# An antibody against an integron gene cassette protein

An aspartate sits on a loop at an otherwise largely helical site, offering a charged hydrogen-bond acceptor close to leucine, alanine and valine side chains. The target is an integron gene cassette protein, or possibly one domain of it, and the binder is an antibody Fv. All structures and changes in binding described here come from computation, not measurement.

Target: MPTIRIRMTGSREDADTLLTILHGIDGIEHVEEIDDETAYARDDSSSNELTDDNGSELFMIEVLAADRLHGDAVRAVTEVEASLLGAVVEFVDEF

Starting antibody: VH: QVQLVQSGAEVKKPGESVKVSCKASGYTFTSYFIHWVRQAPGQGLEWMGWIFPKNGDTQYNEKFKGRVTITADKSTSTAYMELSSLRSEDTAVYYCARLSVLKPYWGQGTTVTVSS VL: DIQMTQSPSSLSASVGDRVTITCKASQNINNLLAWYQQKPGKAPKLLISSANYLQSGVPSRFSGSGSGTDFTLTISSLQPEDFATYFCQQSVGFRVTFGQGTKVEIK

Predicted starting complex, target first:
């Protein structure tokens, strides 16, 4: 089962929108926002996931797709949706 | 098996409202968008809006300017589309659909006729 | 909104002809394009997803190509049962838009 790892720069609202859309894709086994120690350490804990000083925040999203075809669909949807939101996304092998 | 079963045909007068139901089965209702699409006689498909049943989020085609309301009942796995202030040009077949990237599922359609 | 412009609006062809229908998106949609066939009184039937992925049970004479903004549906050898209207649709999760349709008539 392919794992799609998405690094997104944008707003909390953009991330929530992307998460909602990803949950709606057929053939998705799991979608999860990752709160690893590095990402958490960069988010001021008092900000409660608010945007940083420049108005952007980093989000890490992990998607487990049923197969390669569904994984390719996840990548395509993520790219088009991020472009429409004005958010920047990057597919990575590891966070 | 995924199924979307819609309510029956409606005949309405201008100025009235219509509410069409769409009962979903064979999948986790809260995990997918439900779209509403209509088709006037001899015309193409026209997207009306979607709902995400998990949280109730909606988006509407601005053409309808607040005349359309889409809702979902998680307990019955049923989506609804209500169109108010009906006009004769609202005569169409109304479809609910689960429009996924890879495999869409369509309801059978509900004919709404608006005549004076 | 992403507009989908489909051409031609109609065509007539003979059994055995190669038929090509095009769809153009107003902006890059990657491969997030579907092709549908619709016969009178019926809901649309999906033929091709993700621009070129043929659905199970759809005859191999149907094929799709393209990415970005320009997409093509091809019927390699038209059959009598292919008399229908064909629509393109850009993908789920956005404001969904359809091409205006292409009516294919058999001579």
């Amino acid at each position: 089962m392919p794992t799609i790892r998405i690094r997104m720069t944008g707003s909390r609202e953009d991330a929530d929108t992307l998460l909602t859309i990803l949950h709606g894709i057929d053939g998705i086994e799991h979608v999860e926002e990752i709160d690893d120690e590095t990402a958490y350490a960069r988010d001021d804990s008092s900000s409660n996931e608010l945007t940083d000083d420049n108005g952007s925040e980093l989000f890490m999203i992990e998607v487990l797709a049923a197969d390669r075809l569904h994984g390719d669909a996840v990548r395509a949807v993520t790219e088009v949706e991020a472009s429409l939101l004005g958010a920047v996304v990057e597919f990575v092998d590891e966070f | 098996q995924v199924q979307l079963v819609q309510s029956g045909a409606e005949v309405k007068k201008p100025g009235e409202s219509v509410k069409v139901s769409c009962k979903a089965s064979g999948y986790t209702f809260t995990s997918y968008f439900i779209h509403w699409v209509r088709q006037a006689p001899g015309q193409g498909l026209e997207w009306m809006g979607w709902i995400f049943p998990k949280n109730g989020d909606t988006q509407y085609n601005e053409k309808f300017k607040g005349r359309v309301t889409i809702t979902a009942d998680k307990s019955t796995s049923t989506a609804y589309m209500e169109l108010s202030s009906l006009r004769s040009e609202d005569t169409a077949v109304y479809y609910c659909a689960r429009l996924s990237v890879l495999k869409p599922y369509w309801g059978q359609g509900t004919t709404v006729t608006v005549s004076s | 909104d992403i507009q989908m412009t489909q051409s031609p609006s109609s065509l007539s062809a003979s059994v055995g002809d190669r038929v090509t229908i095009t769809c153009k998106a107003s902006q890059n949609i990657n491969n997030l394009l579907a092709w549908y066939q619709q016969k009178p009184g019926k809901a649309p039937k999906l033929l091709i997803s993700s621009a070129n992925y043929l659905q199970s049970g759809v005859p191999s004479r149907f094929s799709g190509s393209g990415s970005g903004t320009d997409f093509t549906l091809t019927i390699s050898s038209l059959q009598p049962e292919d008399f229908a209207t064909y629509f393109c649709q850009q993908s789920v999760g956005f404001r969904v838009t359809f091409g205006q349709g292409t009516k294919v008539e058999i001579k």

Numbering runs sequentially along each chain, without an antibody numbering scheme. The aspartate is target Asp26. Each mutant is compared with the parent, the best design so far.

## Heavy-chain Phe52 to Tyr; light-chain Tyr53 to Ser and Val92 to His

Heavy-chain Phe52 rests against target His23. Light-chain Tyr53 covers target Leu69, while Val92 grazes Glu81. The mutant underperforms badly in silico. It cannot be placed reliably on the target, so the cause is unclear.

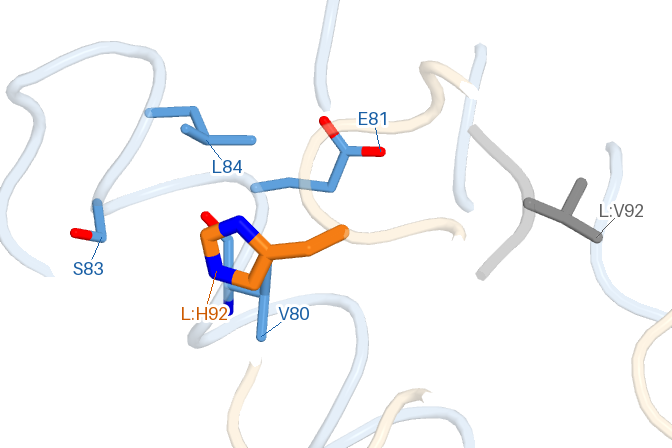
Light-chain Val92 (gray) to His (orange), overlaid on the parent's pose, with target Val80, Glu81, Ser83 and Leu84 (blue). Dashes in these pictures mark polar contacts in a single prediction; only those that persist from model to model count as bonds in the text.

## Heavy-chain Arg98 to Gly and Leu102 to Tyr; light-chain Asn30 to Leu

In heavy-chain CDR-H3, Arg98 forms a salt bridge with target Asp26, and Leu102 meets Leu69, His70 and Ala73. Light-chain Asn30 touches target Ala76 and hydrogen-bonds to Glu79. Computed binding goes down. The pose is uncertain, and no single mutation can be blamed.

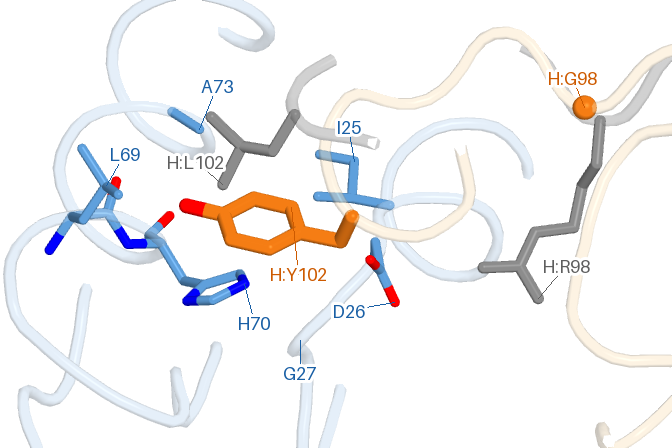
Heavy-chain Arg98 to Gly and Leu102 to Tyr, overlaid on the parent's pose, with target Asp26, Leu69, His70 and Ala73.

## Light-chain Gln27 to Met, Ile29 to Ala and Leu32 to Trp

In CDR-L1, Gln27 and Ile29 brush target Leu84 and Val80 respectively, and Leu32 lies against Ala76, Val77 and Val80. Predicted binding is essentially unchanged, and the parent stays.

Met27 settles against target Leu84, Ala29 loses touch, and Trp32 reaches Asp72 and Ala73 instead. Heavy-chain Phe52 and Asp57 gain contacts with target Gly24 and Thr20, but the heavy-chain Arg98 salt bridge and light-chain Tyr53 contact disappear. Gains and losses may cancel.

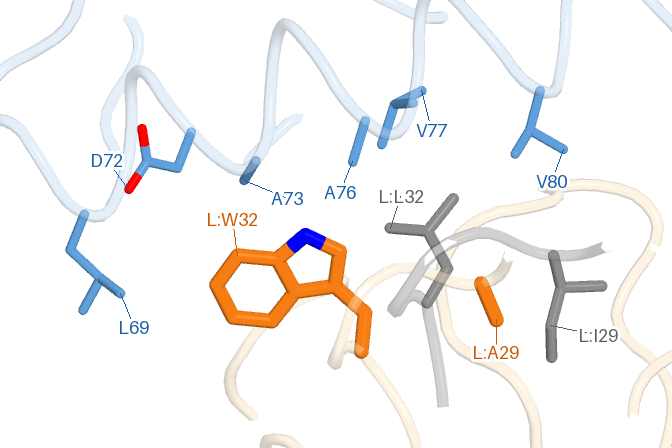
Light-chain Leu32 to Trp and Ile29 to Ala, with target Asp72, Ala73, Ala76, Val77 and Val80.

## Heavy-chain Tyr32 to Arg; light-chain Asn30 to Leu and Gly93 to Ser

Heavy-chain Tyr32 leans on target Asp26. Light-chain Asn30 contacts target Ala76 and Glu79, and Gly93 skims Ile21 and Glu81. The predicted effect is negative. Arginine might seem a natural partner for aspartate, but no dependable pose emerges to show whether they pair.

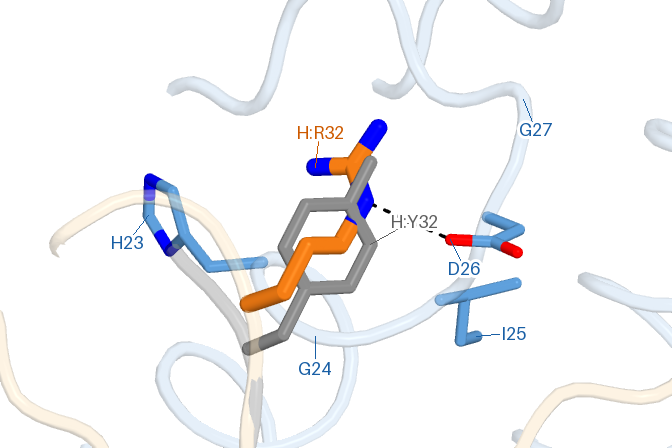
Heavy-chain Tyr32 to Arg, with target His23 through Gly27.

## Heavy-chain Leu102 to Phe and Lys103 to Ile; light-chain Val96 to Phe

Heavy-chain Leu102 sits against target Leu69, His70 and Ala73, and Lys103 only just reaches Asp26. Light-chain Val96 has no lasting target contact. This mutant outperforms the parent in silico and replaces it.

Heavy-chain Phe102 keeps the leucine's partners and adds target Asp26. The backbones of heavy-chain Val101, Phe102 and Ile103 now hydrogen-bond to that aspartate, as does Ser100, while Tyr32 and Arg98 let go. Light-chain Phe96 makes no steady contact. Backbone amides suit a carboxylate well, and this cradle may more than repay the lost salt bridge.

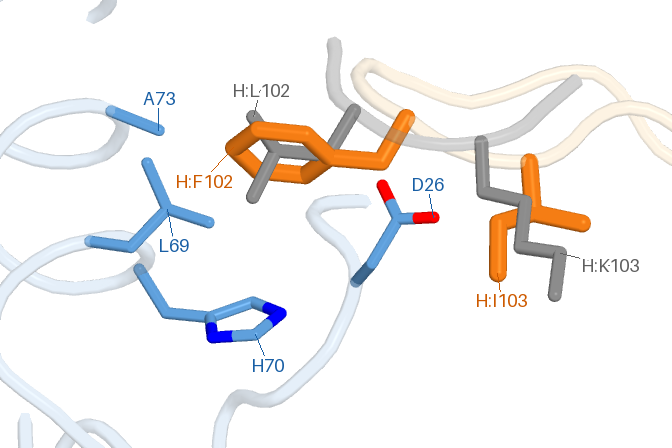
Heavy-chain Leu102 to Phe and Lys103 to Ile, with target Asp26, Leu69, His70 and Ala73.

## Heavy-chain Ser100 to Gly; light-chain Asn30 to Asp and Phe94 to His

Heavy-chain Ser100 hydrogen-bonds to target Asp26. Light-chain Asn30 touches target Ala76, and Phe94, in CDR-L3, touches Ile21. The combination is predicted to weaken binding.

Light-chain His94 keeps target Ile21 and adds a hydrogen bond to Glu81. However, heavy-chain Gly100 has no hydroxyl for target Asp26, and light-chain Asp30 brings negative charge near target Glu79. Either could outweigh the new bond.

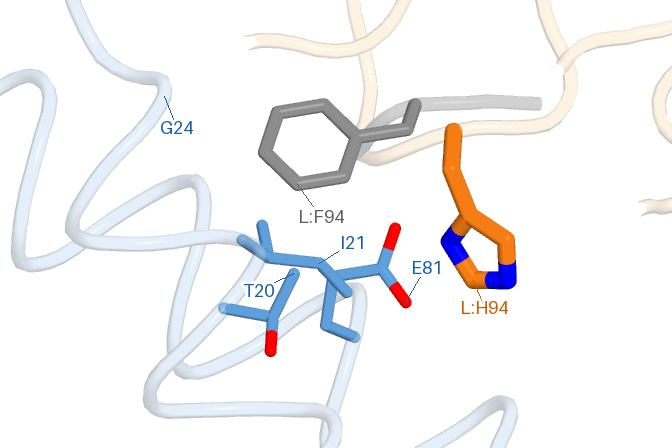
Light-chain Phe94 to His, with target Thr20, Ile21, Gly24 and Glu81.

## Heavy-chain Phe33 to Asn and Ser100 to Thr

Phe33, in CDR-H1, covers target Thr20 and Gly24, while Ser100 bonds to target Asp26. Computed binding goes down sharply. With no trustworthy pose, the loss of a ring and crowding by threonine's methyl group are both only conjectures.

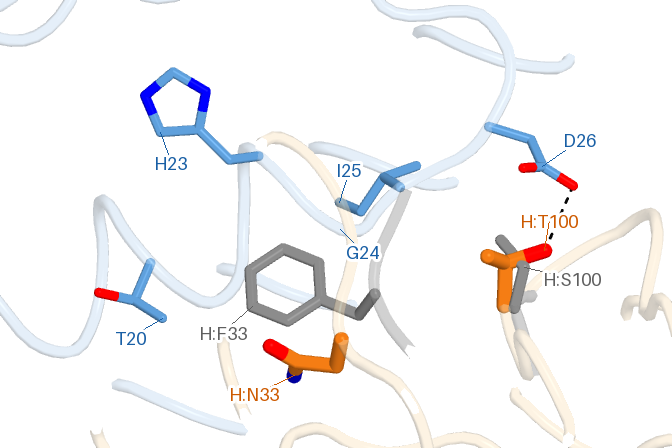
Heavy-chain Phe33 to Asn and Ser100 to Thr, with target Thr20, Gly24 and Asp26.

## Heavy-chain Phe52 to Tyr

In this parent, Phe52 of CDR-H2 has no stable contact with the target. The mutation is predicted to be harmless but no help, and is not kept. Tyr52 reaches target Thr20, a contact that apparently adds little.

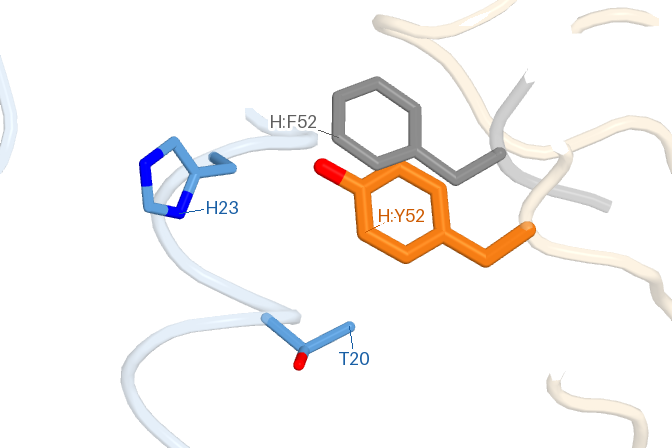
Heavy-chain Phe52 to Tyr, with target Thr20 and His23.

## Heavy-chain Phe33 to Gly and Phe52 to Tyr

Phe33 lies over target Thr20 and Gly24, whereas Phe52 has no steady partner. The pair is predicted to be harmful.

Tyr52 again meets target Thr20, and heavy-chain Tyr32 picks up Gly24. But Gly33 loses contact, and heavy-chain Val101 and Phe102 lose their backbone bonds to target Asp26. Since Tyr52 alone is neutral, removing Phe33 is the likely cause. Target glycine leaves a helix surface exposed, which a flat ring can cover.

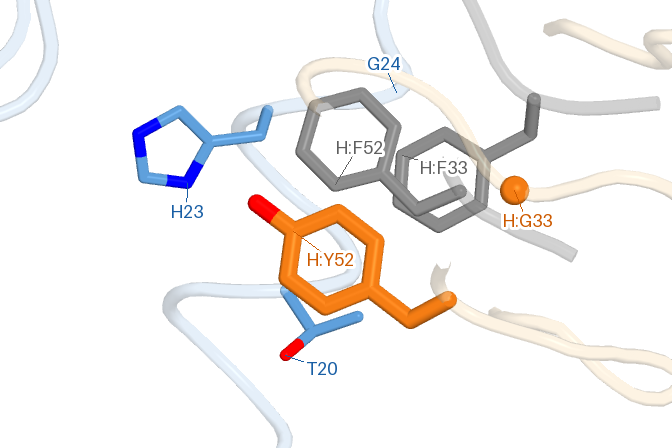
Heavy-chain Phe33 to Gly and Phe52 to Tyr, with target Thr20, His23 and Gly24.

## Light-chain Asn28 to Lys and Phe94 to His

Asn28 lightly touches target Val80, and Phe94 rests on target Ile21. The predicted effect is strongly negative, and the model settles on no clear pose. Both mutants carrying His94 underperform, but neither tests it alone.

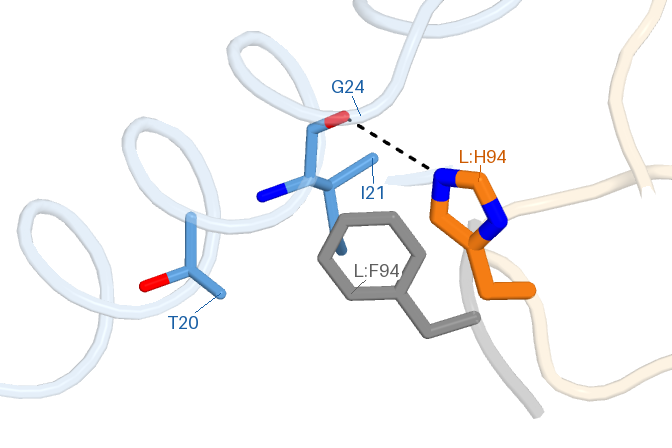
Light-chain Phe94 to His, with target Thr20, Ile21 and Gly24.

## Light-chain Phe94 to Leu

The Phe94 ring contacts target Ile21. Computed binding goes up, and the mutant becomes the parent. Leu94 touches both target Thr20 and Ile21, suggesting that a branched aliphatic side chain fits these helical neighbors better than a rigid ring.

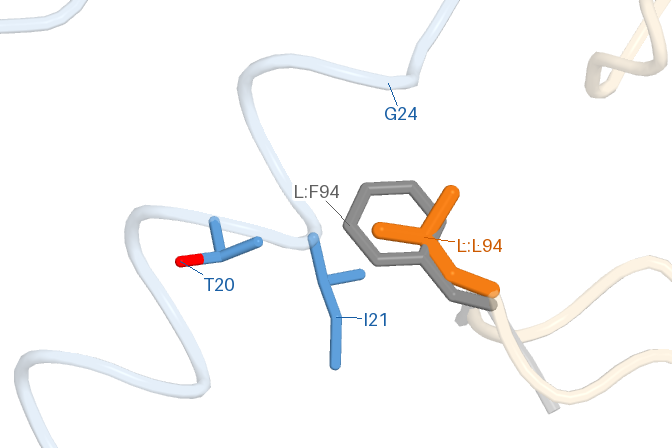
Light-chain Phe94 to Leu, with target Thr20, Ile21 and Gly24.

## Heavy-chain Phe102 to Leu

Phe102 spans target Asp26, Leu69, His70 and Ala73, and its backbone bonds to Asp26. Restoring leucine is predicted to weaken binding.

Leu102 retains only target Leu69 and His70. Its backbone bond to Asp26 is lost, along with that of heavy-chain Val101, and light-chain Val92 leaves target Glu81. This single mutation shows that the phenylalanine itself matters, probably by filling the space that positions the loop.

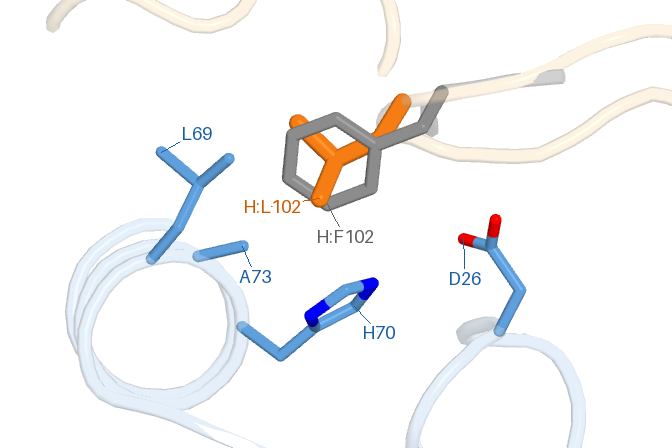
Heavy-chain Phe102 to Leu, with target Asp26, Leu69, His70 and Ala73.

## Heavy-chain Phe102 to Ser

The same ring, lying between target Asp26 and the helix bearing His70, gives way to a small polar group. The mutant underperforms by a wide margin in silico.

Ser102 hydrogen-bonds to target His70, but the pose shifts. Heavy-chain positions 101 through 103 lose their backbone bonds to target Asp26, and Val101 leaves target Ile25. A polar bond seems a poor substitute for nonpolar bulk here.

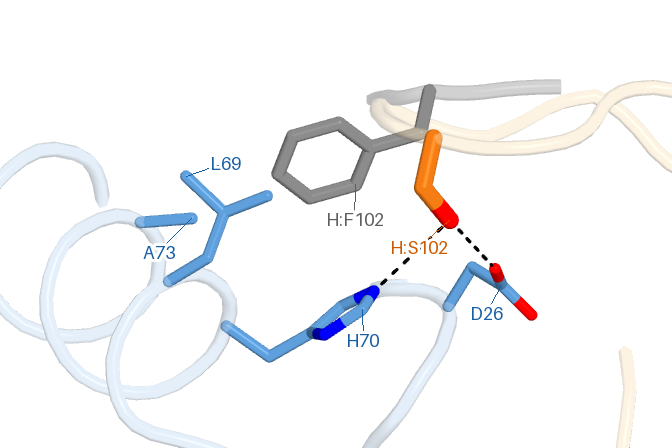
Heavy-chain Phe102 to Ser, with target Asp26, Leu69, His70 and Ala73.

## Heavy-chain Phe52 to Tyr; light-chain Ser91 to Asn

Heavy-chain Phe52 has no persistent contact, and light-chain Ser91 grazes target Val77. The pair is predicted to strengthen binding, and both mutations are carried forward.

Heavy-chain Tyr52 now rests on target His23, and Ser100 gains hydrogen bonds to the backbone of target Gly24 and Asp26. Light-chain Asn91 has no steady contact. Because Tyr52 alone was neutral in an earlier parent, the benefit may depend on light-chain Asn91 or Leu94.

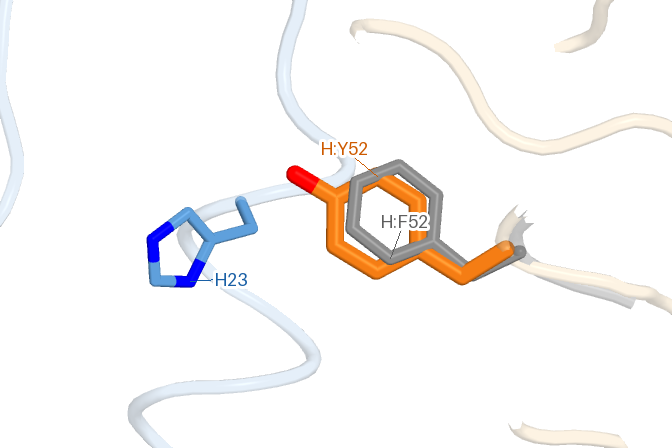
Heavy-chain Phe52 to Tyr, with target His23.

## Heavy-chain Tyr32 to Asn and Pro104 to Asp

Neither residue holds a steady target contact in the parent. The predicted effect is positive, giving a new parent.

Asn32 and Asp104 also stay clear. Heavy-chain Val101 moves from target Ile25 to Ala73, Ile103 trades its backbone bond to target Asp26 for close contact, and light-chain Gln27 leaves target Leu84. CDR-H3 may sit more comfortably, but these contacts do not explain the gain.

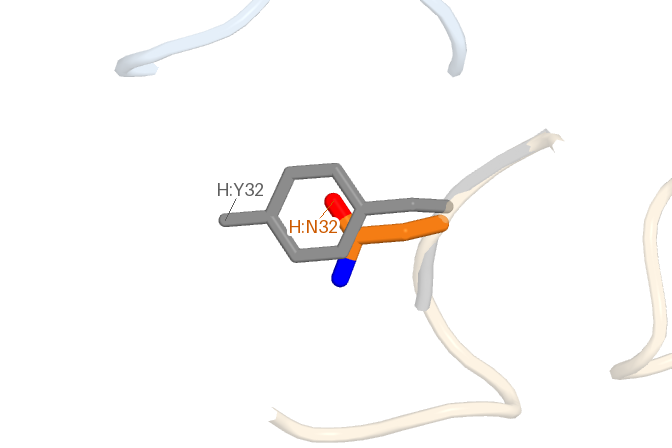
Heavy-chain Tyr32 to Asn, with no target residue near enough to draw.

## Heavy-chain Phe102 to Asp

Phe102 still bonds to target Asp26 through its backbone and contacts Asp26, Leu69, His70 and Ala73. Aspartate here is predicted to be very harmful, so the parent stays.

Asp102 touches and hydrogen-bonds to target His70 only. Heavy-chain Asn32 bonds to target Asp26 and the Arg98 salt bridge returns, but Ser100, Val101 and position 102 lose their bonds to that residue. As with serine, missing bulk probably unseats the loop, and like charges may add to the cost.

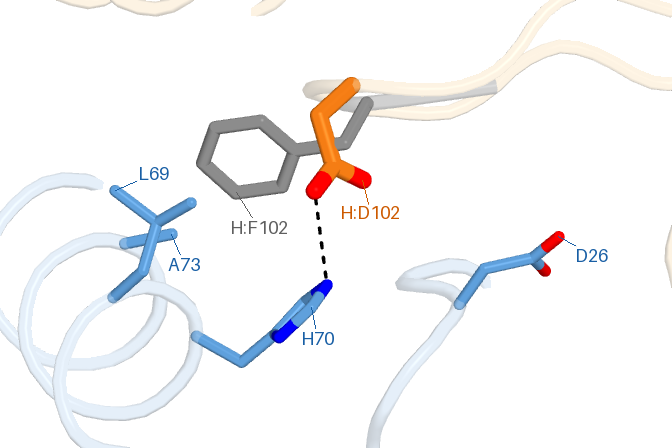
Heavy-chain Phe102 to Asp, with target Asp26, Leu69, His70 and Ala73.

## What the predictions favor

The best design carries heavy-chain Asn32, Tyr52, Phe102, Ile103 and Asp104, with light-chain Asn91, Leu94 and Phe96. Its interface is modelled with confidence, and its predicted binding is far stronger than the starting antibody's.

Final antibody: VH: QVQLVQSGAEVKKPGESVKVSCKASGYTFTSNFIHWVRQAPGQGLEWMGWIYPKNGDTQYNEKFKGRVTITADKSTSTAYMELSSLRSEDTAVYYCARLSVFIDYWGQGTTVTVSS VL: DIQMTQSPSSLSASVGDRVTITCKASQNINNLLAWYQQKPGKAPKLLISSANYLQSGVPSRFSGSGSGTDFTLTISSLQPEDFATYFCQQNVGLRFTFGQGTKVEIK

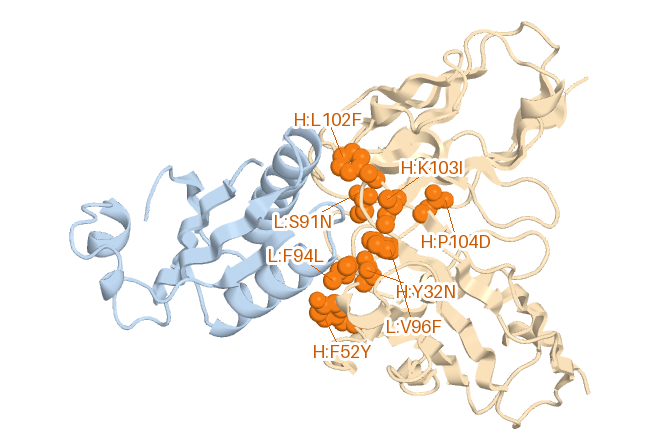
The final complex, with the target pale blue, the antibody pale orange and the mutated side chains as orange spheres.

At target Asp26, the predictions favor hydrogen bonds from heavy-chain Ser100 and the backbone of Val101 and Phe102 over a salt bridge. Phenylalanine at heavy-chain 102 appears to support this arrangement while covering target Leu69, His70 and Ala73.

Along the helix bearing target Thr20, they favor a ring at heavy-chain 33, flanked by Trp50 and Tyr52, and leucine at light-chain 94 against target Ile21. Light-chain Asn30, Leu32, Tyr53 and Val92 complete the interface from target Leu69 to Glu81, mostly with nonpolar surface, though none is tested alone.

The predictions argue against smaller or polar replacements for heavy-chain Phe102 and against stripping the ring from heavy-chain 33. More tentatively, they discourage removing the heavy-chain Ser100 hydroxyl or placing negative charge near target Glu79.